# Side-chain edits in a minibinder against a bacterial CMD domain protein

A lone tyrosine stood out in the site on this bacterial CMD domain protein, on a largely helical surface mixing hydrophobic and charged side chains. The binder was a 63-residue miniprotein that met it with its second and third helices. All structures and outcomes here were computed, not measured, and real binding may differ.

Target sequence: MDNIFKSIVVEASGISANHPLAAVLAGRGAVMQLTQASHDAALKPEPPGGLSHGERAALACRMARLNDEAALAKHYEAMIPEGSEPLFMADPLFIGGDDNRAKAILRHTDLVTTNPKQASEGDVSALRSAGILEPDIVRLSELIAFVGYQVRVVKGLKLMAKAT

Starting binder: SQLEKFEKKGENIEKKGPITPLQVSQLTEEVYPYVEKNYKKESPQEFDDFVELFIKYVMKFLQ

Predicted structure:
């Protein structure tokens, strides 16, 4: 991607080609391109395994909302198929209803998103007890790690934009 | 620098086995507050070091 200003993190930060930071960001094109490629790998892997593309988008939207990143959350909300079952997972107030799998996924997502220092092997065991297979525990954990990184990139770019 | 110390911590974790996604999430939470606290507009080095450090971990497990 040669146009860094079309990358998700730059758009979510509100930085355009006219911004004083444009030249600085252009010098970081390679790192920003890798961040965008990581977005695609985290959100739209093929095959998705037991964590569908719709669920990944909904969880990413949820994580962006938990981090108060509204523009990023809007991006991920648009990736959720309309009227689809995963749409409920995007709402931080929804904690899974009567669905044991959803409850376990949402609990783990929220724990690692908001308080990762307190996550431990016992929390992984809770995913396992809900019937989530080990490869899907890994897939969920990778998504959470990517979105946590991405949110910090957005916050950092906003700080840089304010300082200029 | 403080970011060099965090880079070393990540390297020490990797000596004991591949860094896990949970460990990446935990290290991200540990490192980012120092970036935010120490950032200056003339020298965004702490932010650049943060991005370069974590993109390599993220790329490794998303392959």

Each design was made from, and compared with, the best binder so far, called the template.

## Q to F at position 26

In the variant with Q to F at position 26, the predicted interaction was greatly weakened. On helix 2, Q26 had hydrogen-bonded to the target backbone at P116 and A119. The variant could not be placed reliably, perhaps because a rigid ring was too bulky there.

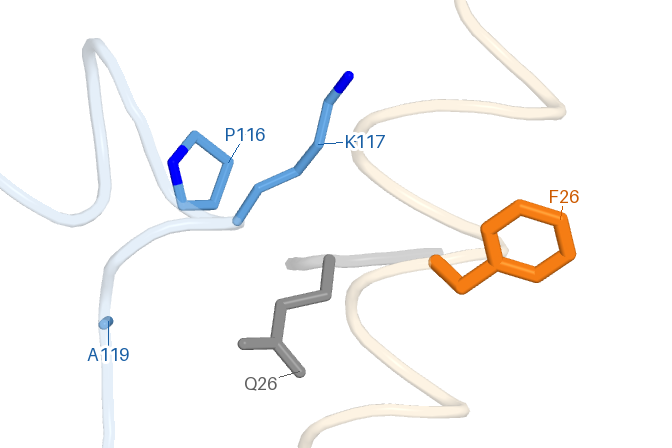
Q to F at position 26, overlaid on the template's pose, with the old side chain gray, the new one orange and target P116, K117 and A119 blue. These views use one predicted model apiece and draw its polar contacts as dashes; some don't hold up in repeat predictions, and the text doesn't count them.

## F to N at position 61

Modelling F to N at position 61 gave impaired binding. The helix 3 ring had rested on target E142 and A145, whereas asparagine only grazed E142. Losing nonpolar surface was a plausible cause.

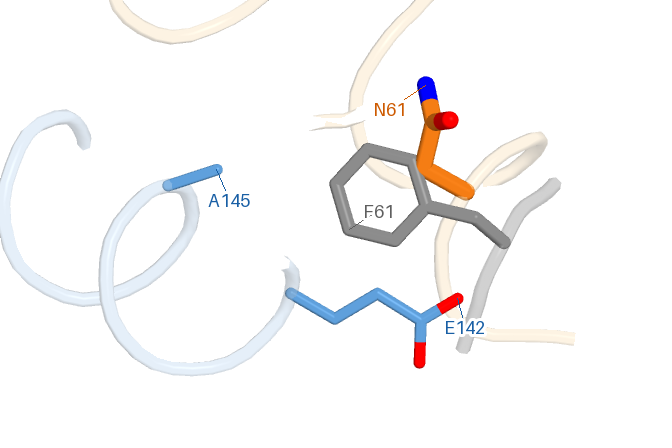
F to N at position 61, beside target E142 and A145.

## L to E at position 62

Carrying L to E at position 62, the modelled complex appeared far less stable than the template's. L62 had nestled among target S38, A41, A42 and F146. No dependable arrangement emerged for the variant, suggesting that this mostly nonpolar pocket disfavored a charge.

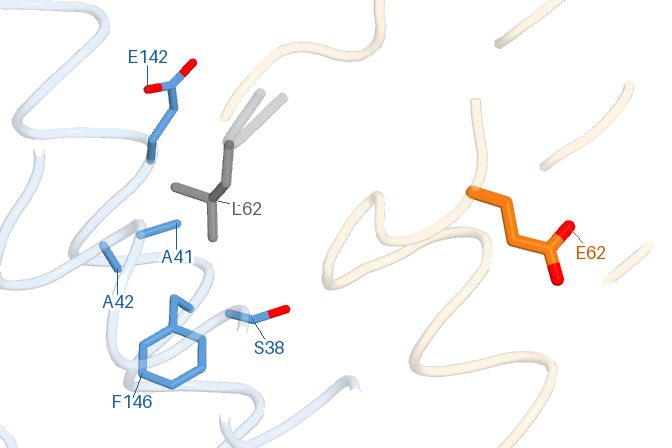
L to E at position 62, overlaid on the template's pose, near target S38, A41, A42 and F146.

## S to I at position 25, P to R at position 44

The binder received S to I at position 25 and P to R at position 44, and predicted binding declined steeply. I25 pressed against target V112, P116, I144 and A145, which serine had only brushed, while R44 kept proline's contact with target M160. Crowding at 25 or loss of proline's rigidity early in helix 3 could have been responsible.

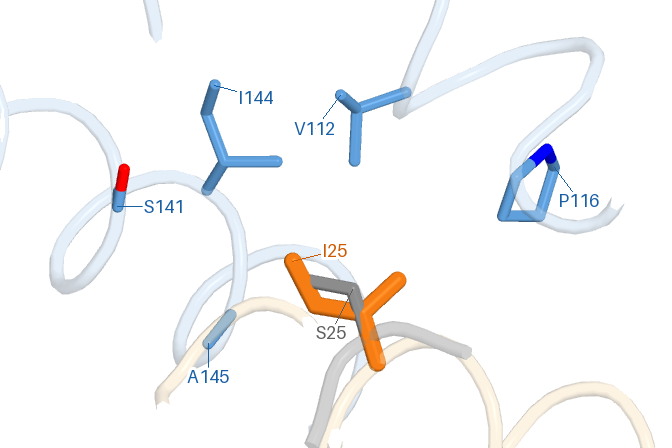
S to I at position 25, among target V112, P116, I144 and A145.

## Q to I at position 26

With Q to I at position 26, the predicted interaction was preserved. Isoleucine gave up glutamine's hydrogen bonds but lay against target P116 and K117. Those bonds therefore seemed replaceable, and phenylalanine's trouble was more likely size or shape. The template stayed unchanged.

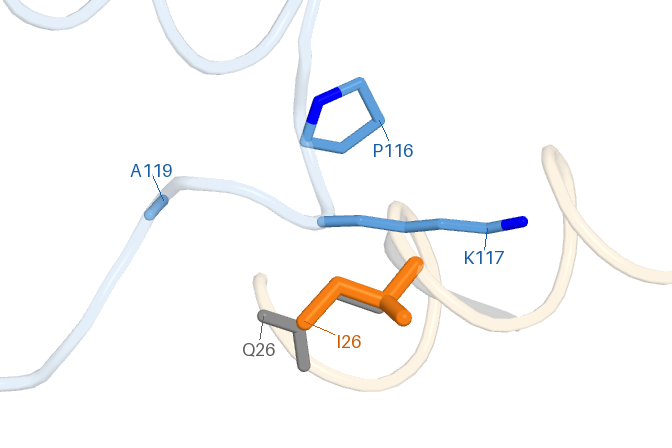
Q to I at position 26, beside target P116, K117 and A119.

## E to L at position 36, F to K at position 61

The prediction for E to L at position 36 with F to K at position 61 was impaired binding. L36 retained the contact with target L159, but K61 lost target A145 and scarcely reached E142. This echoed asparagine at 61, although neither edit was tested alone.

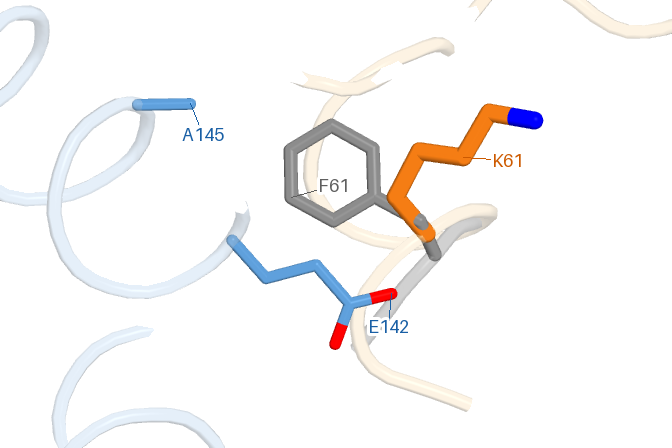
F to K at position 61, beside target E142 and A145.

## Y to R at position 32, L to F at position 62

With Y to R at position 32 and L to F at position 62, the computed complex looked much less stable. Y32 had leaned on target R152 and hydrogen-bonded to the G156 backbone. The variant's position was uncertain, leaving repulsion from R152 and overfilling of the pocket around binder position 62 as possibilities.

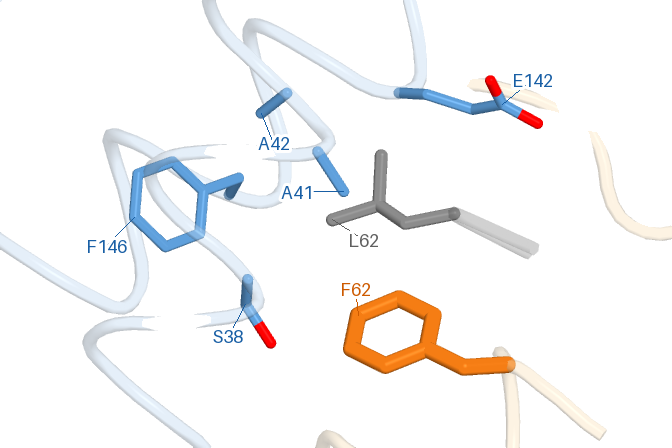
L to F at position 62, overlaid on the template's pose, near target S38, A41, A42 and F146.

## Y to L at position 32

The edit was Y to L at position 32, and the expected result was a large decline in binding. Again there was no trustworthy placement. Hydrophobicity alone apparently could not replace a flat ring lying against target R152.

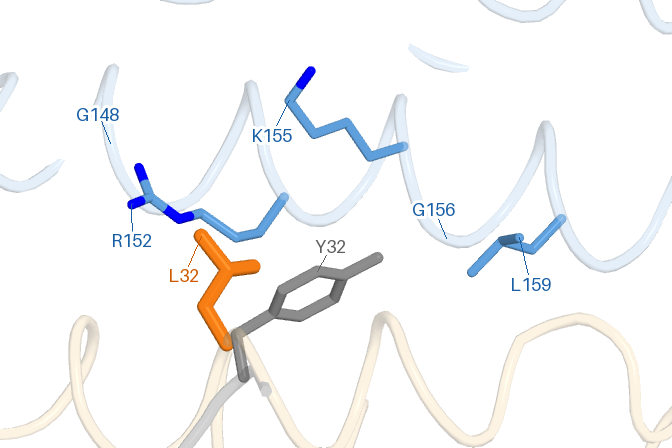
Y to L at position 32, overlaid on the template's pose, near target R152, K155, G156 and L159.

## D to L at position 48

In the variant with D to L at position 48, the predicted interaction was strengthened. Aspartate's salt bridge to target R28 disappeared, but leucine still lay along that arginine, added a backbone hydrogen bond with it and reached target L25. Binder Q45 also hydrogen-bonded to R28, while binder Y32 lost its bond to target G156. Broader nonpolar packing probably helped outweigh the losses. This design became the template.

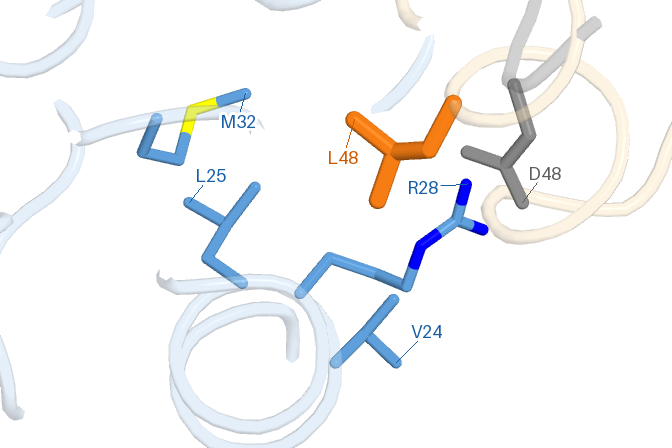
D to L at position 48, among target V24, L25, R28 and M32.

## F to I at position 61

Modelling F to I at position 61 gave improved binding. Isoleucine only skimmed target E142 and A145, where the ring had packed, so its own contacts did not explain the gain. Binder Y32 gained target L159 and binder L62 gained E142, so a smaller but still nonpolar residue may have let the helices settle. The edit was carried forward.

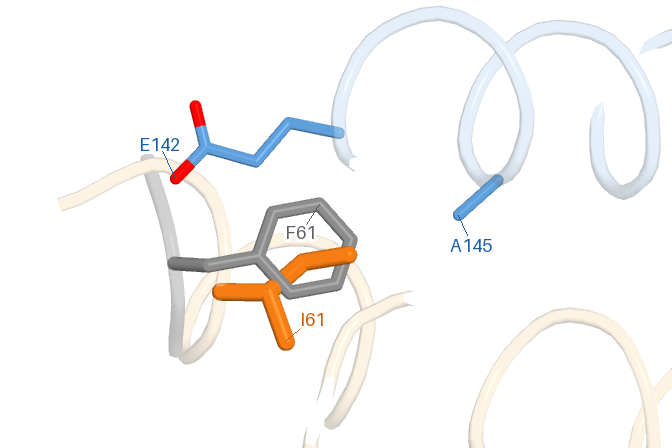
F to I at position 61, beside target E142 and A145.

## P to E at position 33, Q to E at position 45

Carrying P to E at position 33 and Q to E at position 45, the modelled complex appeared more stable. Proline had made no lasting contact, whereas E33 formed a salt bridge with target K117, and E45 formed one with target R28. Either charge pair, or removing a proline from helix 2, could have helped. Both edits entered the template.

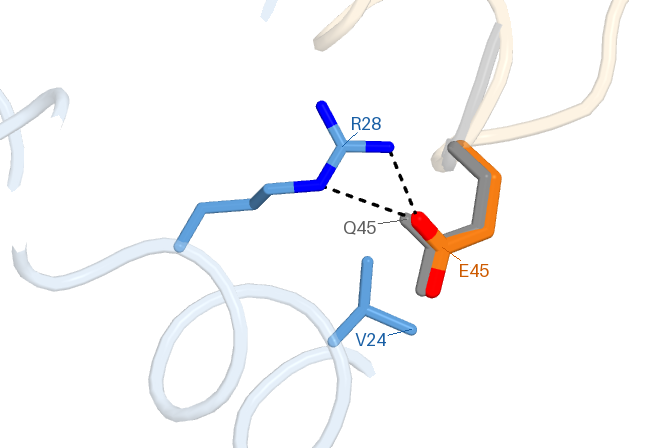
Q to E at position 45, beside target V24 and R28.

## E to T at position 45

The binder received E to T at position 45, with essentially no change in predicted binding. Threonine kept the backbone hydrogen bond with target R28 but lost the salt bridge and the contact with target V24, suggesting that neither was essential. The template retained E45.

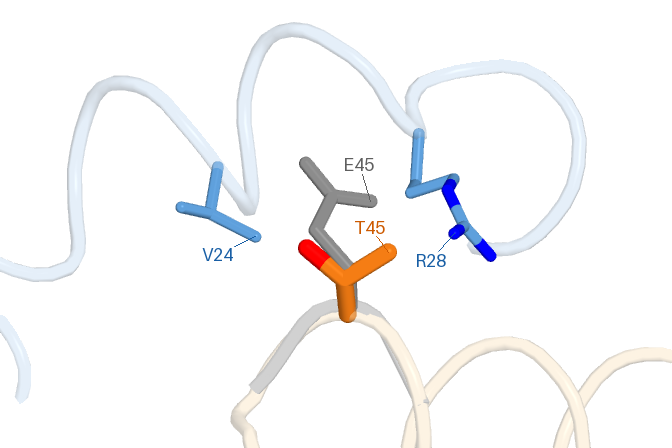
E to T at position 45, beside target V24 and R28.

## P to N at position 21, T to N at position 28

With P to N at position 21 and T to N at position 28, the predicted interaction was severely weakened. These helix 2 asparagines added hydrogen bonds, N21 to target V138 and S141 and N28 to the target backbone at Y149, while binder V24 lost target A145. The new bonds may not have repaid the cost of taking polar amides out of water.

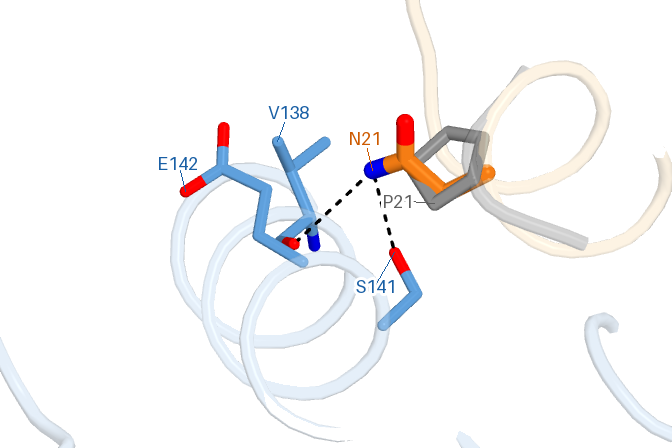
P to N at position 21, beside target V138, S141 and E142.

## E to I at position 42, F to L at position 54

The prediction for E to I at position 42 with F to L at position 54 was improved binding. From a binder loop, I42 settled onto target M160, which glutamate had hardly reached, and L54 maintained the contact with target Y149. Binder E45 lost its salt bridge. Covering methionine with a nonpolar group was a plausible benefit, though the edits were not separated. Both joined the template.

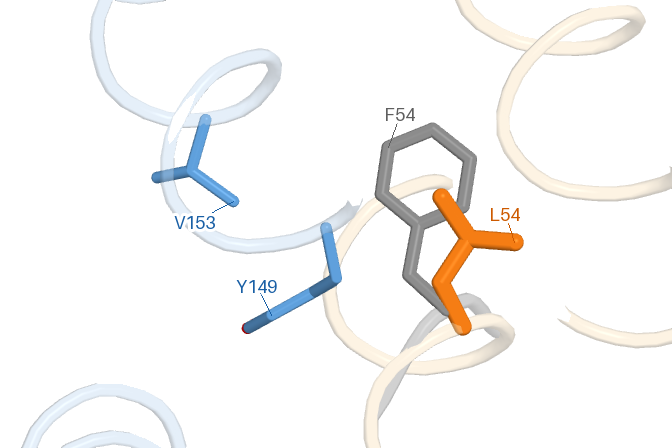
F to L at position 54, beside target Y149 and V153.

## T to R at position 20, I to E at position 55

Carrying T to R at position 20 and I to E at position 55, the computed complex looked about as stable as the template's. In its loop, T20 had brushed target E121, and R20 found no steady partner. E55 still touched target L34 and Y149 and hydrogen-bonded to S38, perhaps offsetting the cost of its charge. Neither edit was kept.

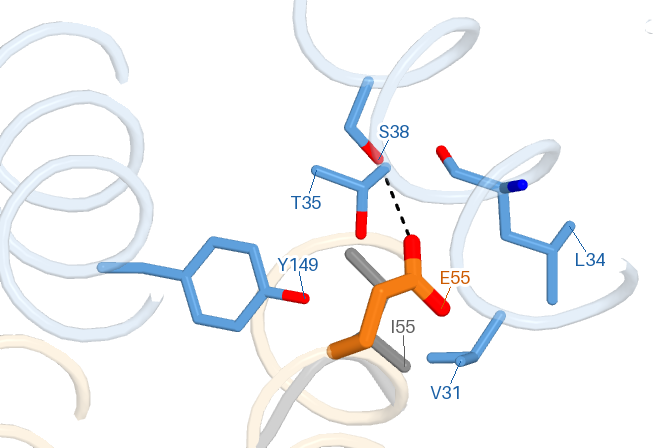
I to E at position 55, among target V31, L34, T35, S38 and Y149.

## Y to F at positions 32 and 39

The edits were Y to F at positions 32 and 39, and expected binding stayed about level. F32 remained on target R152, trading K155 and L159 for V153, while F39 kept target L159 and A163. The hydroxyls seemed dispensable, and the template stood.

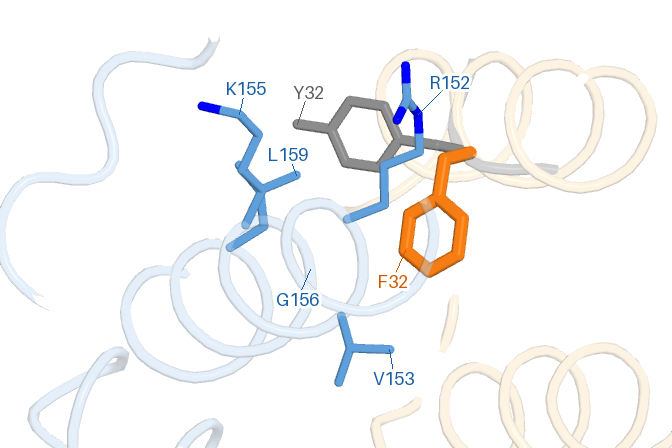
Y to F at position 32, near target R152, V153, K155 and L159.

## The resulting binder and the target's preferences

The best design carried E33, I42, E45, L48, L54 and I61. Its predicted binding was far better than that of the starting binder, and its interface was modelled with confidence.

Final binder: SQLEKFEKKGENIEKKGPITPLQVSQLTEEVYEYVEKNYKKISPEEFLDFVELLIKYVMKILQ

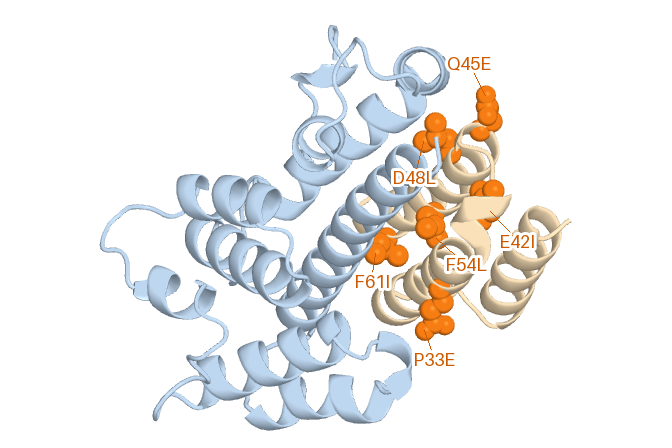
The whole final complex, with the target pale blue, the binder pale orange and side chains that differ from the start as orange spheres.

The predictions favored a hydrophobic helix 3 face, with binder V51, L54, I55 and V58 around the target's tyrosine, Y149. They preferred leucine at 48 beside target L25 and R28, leucine at 62 in its pocket, and a compact nonpolar residue at 61. On helix 2, they favored an aromatic ring at 32 against target R152 and accepted glutamine or isoleucine at 26. Paired edits gave more tentative support to a hydrophobic residue at 42 and to acids facing target K117 and R28.

They argued against phenylalanine at 26, leucine at 32, polar residues at 61 and glutamate at 62. Binder I25 with R44, and N21 with N28, were also combinations to avoid, even though both added contacts with the target.